The target is a cyclophilin TM1367-like domain-containing protein from Candidatus Helarchaeota archaeon.

Target sequence: MVRTKAPRTVERILAKLPVTGRVSKQQHQLNLTIGIKMGKEKATAQAKAGDIAYWPMGDAISIFLDDMEPYGGINVIGNITSNLDRLMNLRLGTSLKINKK

Starting nanobody binder, numbered sequentially along the chain: QVQLQESGGGLVQPGGSLRLSCTASESSSSIKGMGWYRQISGKERELVARISFSYPYTDYSDSVKGRFTITRDNTKNTVYLQMNSLKRGDTAVYYCNALLNVDLVFTQIWGQGTQVTVSS

A model of the two together, with the target as the first chain:
């Protein structure tokens, strides 16, 4: 079954862009705090490798490098299909900027 | 190091109430949330309730909504789980859990668990 993206979460994130911050990490979950303070929207307890989601407990955009169960569920907003190995090698605290396309 | 200490478990009749408490050993801004999970014998550990320390957000499993309430006492580094209208299906070991963010690393920590038994 294809997981449905979280449209209201996407709208809130787009309204906040561009966002710059330092990467935090949890197991195979990379996080960038975004500050939209949303709850769950079409949330799932199961992340899959490549998922991009909003993570309410961390108030962050999260990228999942492996299948895992996040703390608190996640609102999936997209995915990455390549370069996961490079993301695995990012140093903790690296500054990242997220823009609109 | 943060350690979690649970208390309040025990034996109760169906329809009864219990209040669990969980205290973090140190006051720490690193704690981003705390909660309760339970493990029913023969099953995987499952969410019961959790509460954010950063903004007003609580999360309950469907099986406990309306019966259980999680609250936080900021002055004591303590969260409580008020369990009302208990059913035999609520029998489990209840584990306190906390999400920490220390130096840009999120980790979860767990208590030792407390037994709740609902039996007539």
């Amino acid at each position: 079954m294809v997981r449905t993206k979280a449209p209201r979460t996407v709208e809130r994130i787009l309204a906040k862009l561009p966002v710059t911050g330092r990467v935090s990490k949890q197991q195979h979950q990379l996080n960038l705090t975004i500050g939209i303070k949303m709850g769950k929207e079409k949330a799932t307890a199961q992340a899959k490798a490549g998922d991009i989601a909003y993570w309410p407990m961390g108030d962050a955009i999260s990228i999942f490098l492996d299948d895992m169960e996040p703390y608190g569920g996640i609102n999936v907003i997209g995915n990455i299909t390549s370069n996961l190995d490079r993301l695995m090698n990012l140093r903790l605290g690296t500054s990242l900027k997220i823009n609109k396309k | 190091q943060v350690q979690l200490q649970e208390s309040g478990g025990g034996l109760v009749q169906p329809g009864g109430s219990l209040r669990l408490s969980c205290t973090a050993s140190e006051s720490s801004s690193s704690i981003k949330g705390m909660g309760w999970y339970r493990q029913i014998s023969g099953k995987e550990r499952e969410l019961v309730a959790r509460i954010s320390f950063s903004y007003p957000y609580t999360d309950y499993s469907d099986s406990v909504k309306g019966r259980f309430t999680i609250t936080r006492d900021n002055t004591k580094n303590t969260v409580y789980l008020q369990m009302n209208s208990l059913k035999r299906g609520d029998t489990a070991v209840y584990y306190c859990n906390a999400l920490l963010n220390v130096d840009l690393v999120f980790t979860q920590i767990w208590g030792q668990g407390t037994q709740v038994t609902v039996s007539s």

All structures and changes in binding here are computed, not measured.

## Trial 1

In the binder's CDR3, L104 rests against target R22, S24 and L92 and hydrogen-bonds to K25, backbone to backbone. What would you expect from the substitution L104P?

Result: Expect roughly unchanged binding, so the starting design remains the incumbent, the best so far. Proline loses L92 and the K25 bond, but a backbone bond to S24 and new CDR2 contacts may compensate.

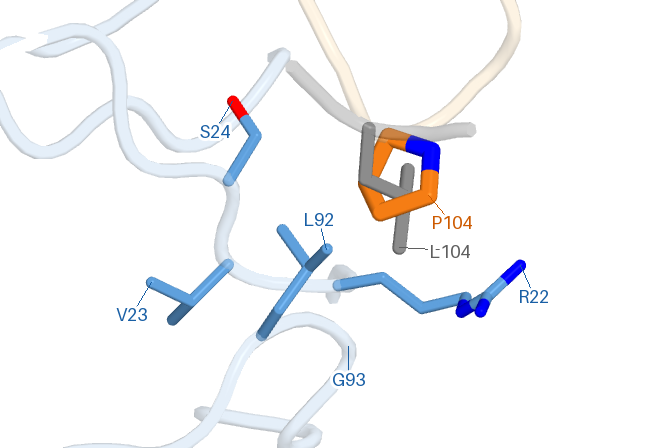
L104P beside target R22, S24 and L92, with the old side chain gray, the new one orange and target residues blue. Throughout, dashed lines are the polar contacts of just the one model drawn; the text follows the consensus of the predictions, so the two can differ.

## Trial 2

Binder I51, in CDR2, grazes target M57, while L99, in CDR3, lies against target W55 and Y71. Verdict on I51P/L99F?

Result: Predicted to be detrimental. No reliable pose emerges, and neither substitution can be blamed alone.

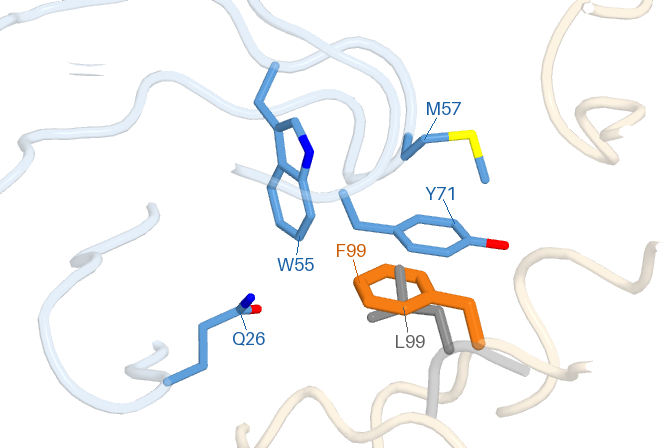
L99F near target W55 and Y71.

## Trial 3

Binder M34, in CDR1, only brushes target Y71, which L99 also contacts. In which direction does M34I/L99H push binding?

Result: Downward, by prediction. The binder cannot be placed with confidence, leaving the cause open.

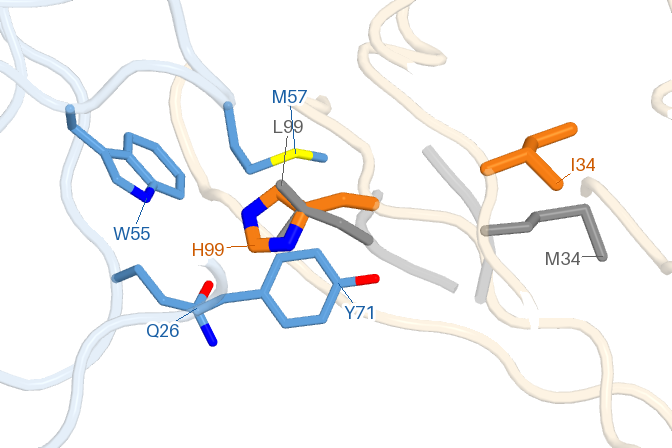
M34I/L99H near target W55 and Y71.

## Trial 4

Binder N97, in CDR3, touches and hydrogen-bonds to target Y71, alongside L99. What would you expect from N97D/L99D?

Result: Expect weaker binding, likely. The pose is uncertain, but burying negative charges against aromatic rings is plausibly costly.

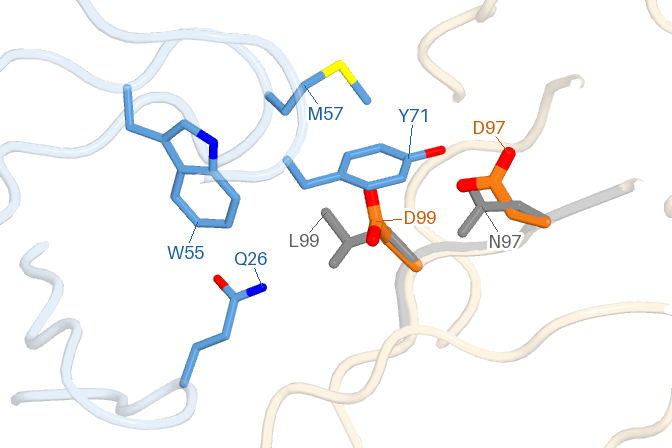
N97D/L99D laid onto the earlier design's pose, near target W55 and Y71.

## Trial 5

Binder F106, in CDR3, meets target S24, Q26 and W55 and pairs its backbone with K25. Verdict on F106W?

Result: Predicted to be beneficial, and the variant becomes the incumbent. Tryptophan keeps those contacts, reaches G58 and hydrogen-bonds to S24. Its larger ring, with an NH donor, probably suits this partly polar site.

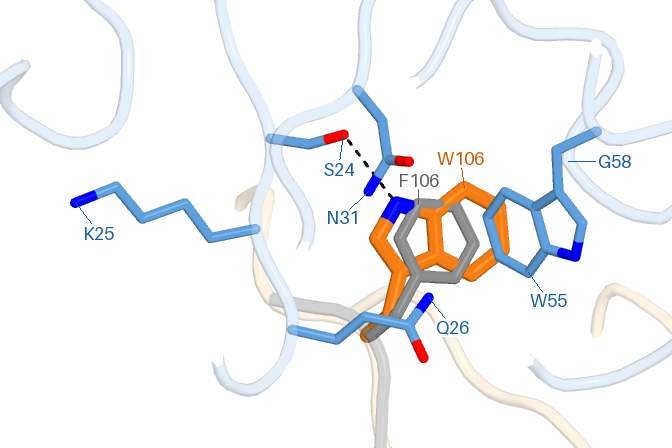
F106W among target S24, K25, Q26, W55 and G58.

## Trial 6

Binder R50, in CDR2, now lies against target M57, Y71 and G72, while L104 covers R22, S24 and L92. In which direction does R50L/L104Y push binding?

Result: Sharply upward in the prediction, so both are carried forward. L50 keeps M57 and Y71, Y104 extends to G93, and binder D59 gains a backbone partner in target G73. Removing charge from a hydrophobic patch and covering more of the target's strand could each help, but their shares are unknown.

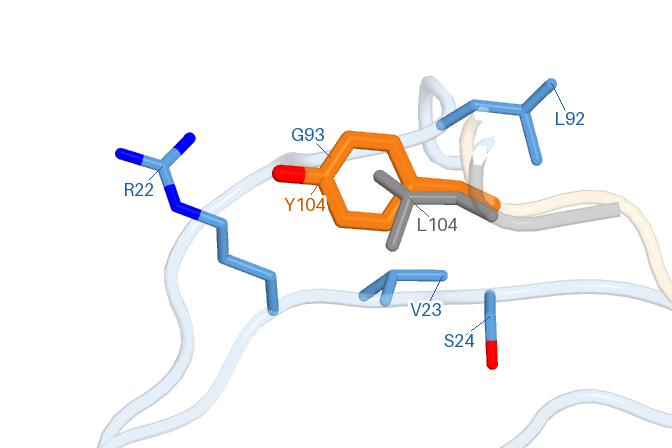
L104Y against target R22, S24, L92 and G93.

## Trial 7

Binder N101, in CDR3, makes only glancing contact with target S24. What would you expect from N101L?

Result: Expect stronger binding, probably, and L101 joins the incumbent. Leucine itself hardly meets the target, but binder W106 gains side contact with K25, hinting at an indirect effect on the loop.

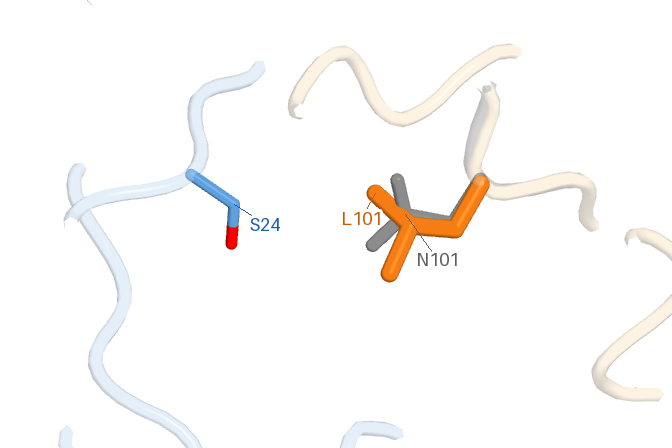
N101L near target S24.

## Trial 8

Binder S52, in CDR2, sits against target M57. Verdict on S52W?

Result: Predicted to be strongly detrimental. Tryptophan touches P56 and bonds to its backbone, yet binder L50, Y55 and Y57 each lose contact with part of the target. The bulky ring probably crowds its neighbours.

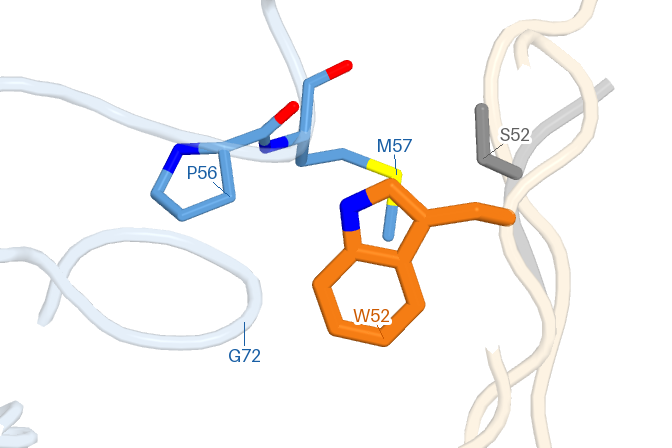
S52W beside target P56 and M57.

## Trial 9

Binder G35, in CDR1, scarcely reaches target Y71. In which direction does G35P push binding?

Result: Downward, as modelled. Proline presses on Y71, but binder L50 loses that residue, S52 loses M57 and D59 loses its G73 bond. The rigid ring may nudge CDR2 out of place.

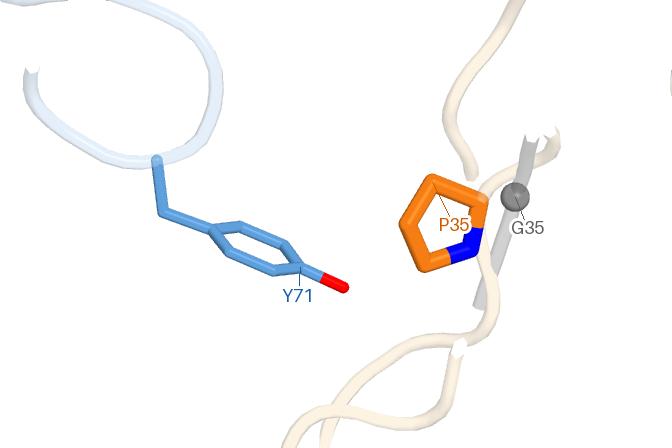
G35P beside target Y71.

## Trial 10

Binder L99 contacts target W55 and Y71, and Y104 spans R22, S24, L92 and G93. What would you expect from L99F/Y104G?

Result: Expect much weaker binding. F99 keeps leucine's partners, while G104 retains only the backbone bond to K25. Lost packing at 104 is a likely cost, though phenylalanine may contribute.

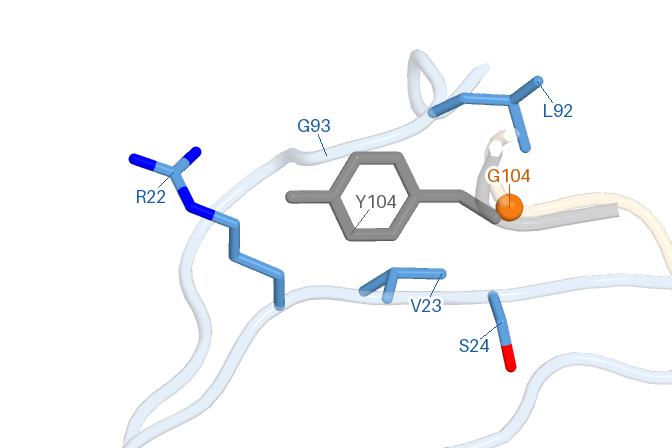
Y104G near target R22, S24, L92 and G93.

## Trial 11

Binder L99 still nestles against target W55 and Y71. Verdict on L99Y?

Result: Detrimental, by prediction. Tyrosine keeps both and hydrogen-bonds to Q26, but binder Q108 loses Y71. The new bond apparently cannot pay for fitting a larger ring here.

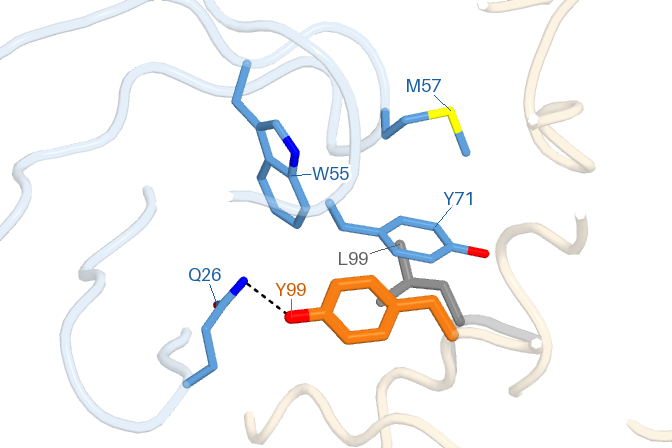
L99Y among target Q26, W55 and Y71.

## Trial 12

Binder D59, in CDR2, forms a salt bridge with target K40 and bonds to the G73 backbone, while L99 meets W55 and Y71. In which direction does D59P/L99P push binding?

Result: Steeply downward in the model. P59 loses both bonds, P99 loses W55, and binder V105 and W106 shed contacts. Either proline could be distorting the backbone.

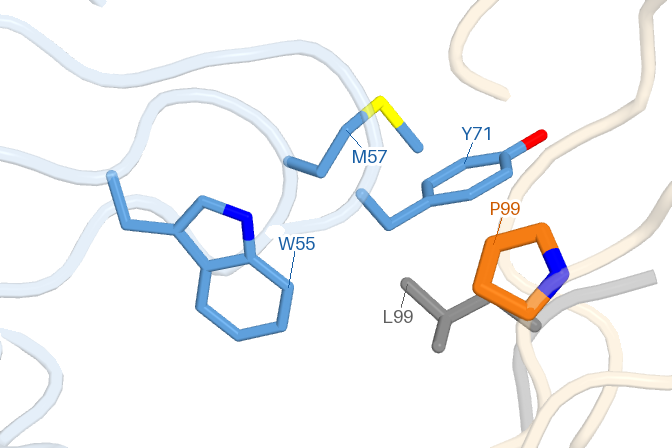
L99P near target W55 and Y71.

## Trial 13

Binder Y104 lies across target R22, S24, L92 and G93. What would you expect from Y104W?

Result: Expect about the same binding, so tyrosine stays. Tryptophan has the same partners, while binder V105 and W106 lose a little packing. This site seems to accept either ring.

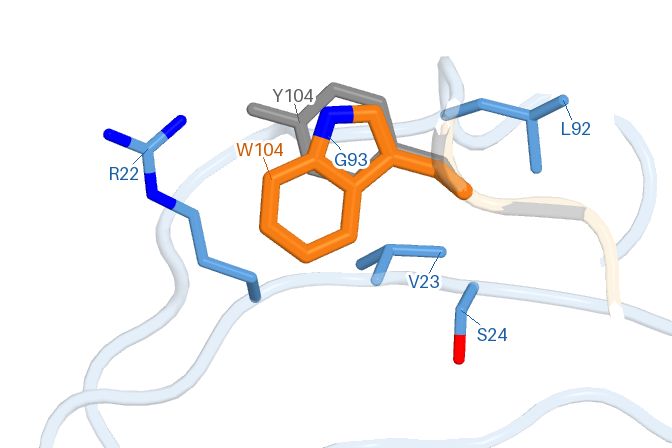
Y104W against target R22, S24, L92 and G93.

## Trial 14

Binder S52 adjoins the hydrophobic side chain of target M57. Verdict on S52L?

Result: Predicted to be detrimental. Leucine still touches M57, and binder Y55 gains a hydrogen bond to target Y54. The contacts do not explain the decline, though the tryptophan result also suggests limited room.

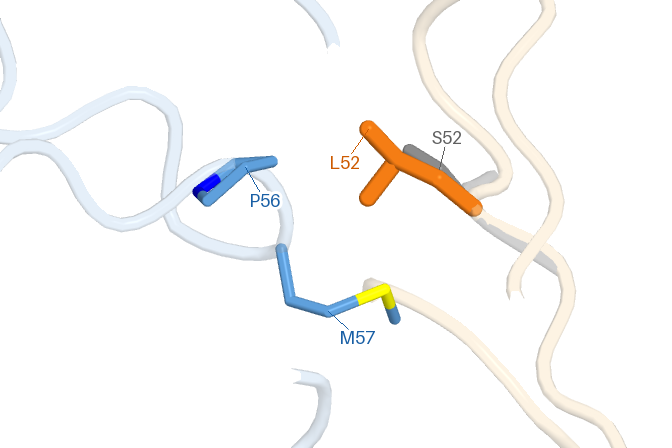
S52L beside target P56 and M57.

## Trial 15

Binder S52 touches target M57, and Y57, also in CDR2, covers G39, K40, P56 and M57. In which direction does S52A/Y57H push binding?

Result: Nowhere much, by prediction, and the incumbent stands. Alanine keeps M57, and histidine gives up only K40. A small residue at 52 and a smaller ring at 57 seem tolerable together.

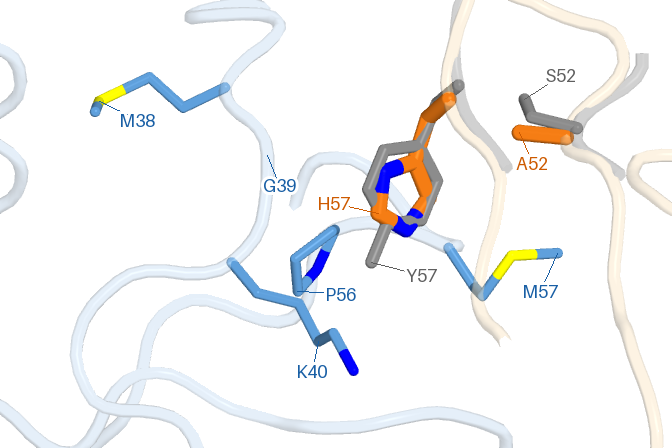
S52A/Y57H near target G39, K40, P56 and M57.

## Trial 16

Binder Y55, in CDR2, contacts the target's K37 and D59 and bonds to the backbone of M38 and P56, while S52 meets M57. What would you expect from S52V/Y55A?

Result: Expect far weaker binding. Valine keeps M57, but alanine holds only K37, and other CDR2 contacts slip. Losing tyrosine's hydrogen bonds probably hurts, and the bulkier valine may too.

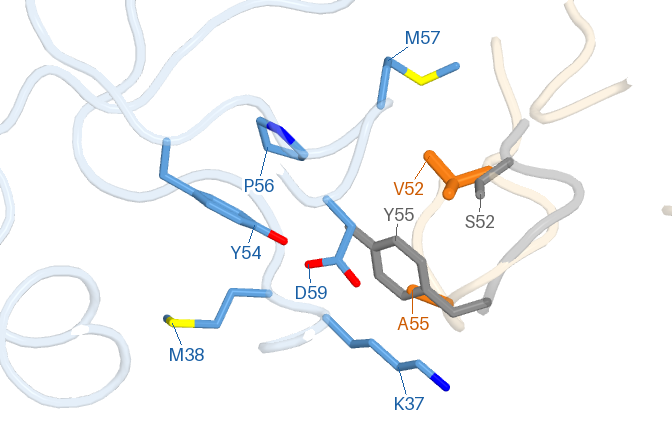
S52V/Y55A near target K37, M38, P56 and M57.

## Trial 17

Binder L99 occupies the space by target W55 and Y71. Verdict on L99W?

Result: Heavily detrimental in the prediction. Tryptophan trades W55 for Q26, binder N97 loses its packing against Y71, and binder D59 loses its G73 bond. The ring is probably too big.

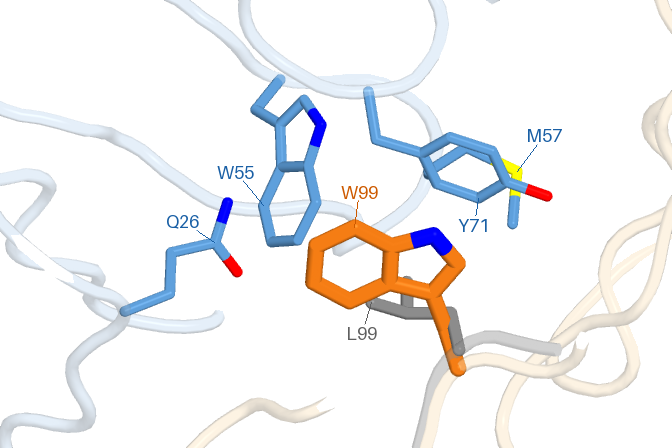
L99W among target Q26, W55 and Y71.

## Trial 18

Binder D59 pairs with the charge of target K40 and bonds to the G73 backbone. In which direction does D59E push binding?

Result: It is predicted to stay put, and aspartate remains. Glutamate loses the salt bridge but keeps the G73 bond and reaches G72, while binder K65 is no longer near the like-charged K40. These shifts may cancel.

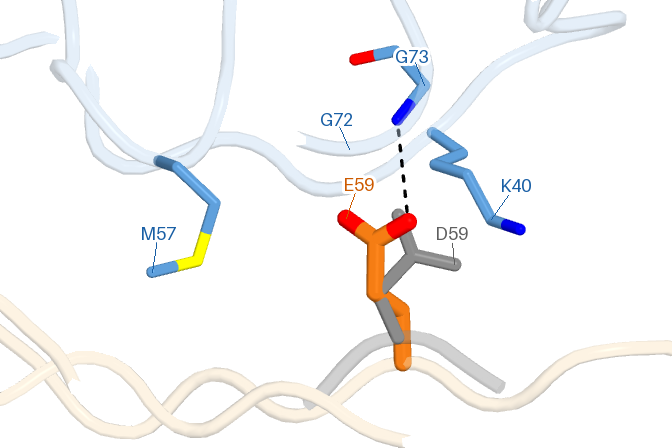
D59E near target K40, G72 and G73.

## Trial 19

Binder L99 leans on target W55 and Y71, while L101 just skims S24. What would you expect from L99Y/L101I?

Result: Expect much weaker binding. Y99 again bonds to Q26, and I101 remains marginal to the interface. The drop exceeds that of L99Y alone, suggesting an added cost from isoleucine that the contacts leave unexplained.

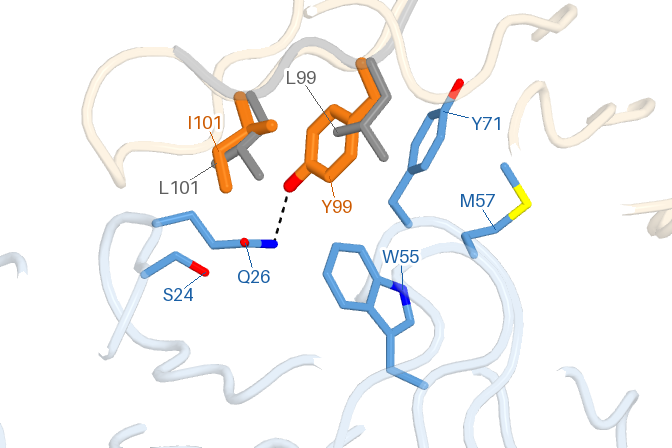
L99Y/L101I near target S24, Q26, W55 and Y71.

## What this target wants

The best design overall, from trial 7, carries R50L/N101L/L104Y/F106W. It is predicted to bind far better than the start, with moderate confidence in the modelled interface.

Final sequence: QVQLQESGGGLVQPGGSLRLSCTASESSSSIKGMGWYRQISGKERELVALISFSYPYTDYSDSVKGRFTITRDNTKNTVYLQMNSLKRGDTAVYYCNALLLVDYVWTQIWGQGTQVTVSS

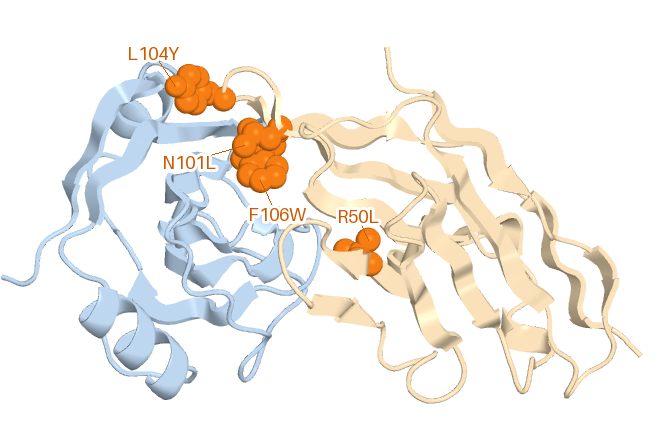
The final complex, with the target pale blue, the binder pale orange and side chains that differ from the start as orange spheres.

In CDR3, the predictions favor tryptophan at 106, against target S24, Q26 and W55, and tyrosine or tryptophan at 104, over R22 and L92, both positions pairing their backbones with K25. They favor leucine at 99, against target W55 and Y71, with N97 bonding to Y71, and leucine at 101, probably for indirect reasons.

In CDR2, they favor a small residue at 52 beside target M57, tyrosine at 55 bonding to the target's backbone, a ring at 57 and an acid at 59 near target K40 and G73. Leucine at 50 suits the M57 and Y71 patch, though it was only tried together with Y104.

They argue against bulk at 52, large rings at 99, proline at 35 and, from paired substitutions only, stripping the side chains at 55 or 104. An extra hydrogen bond seems worthwhile only when its side chain fits without displacing its neighbours.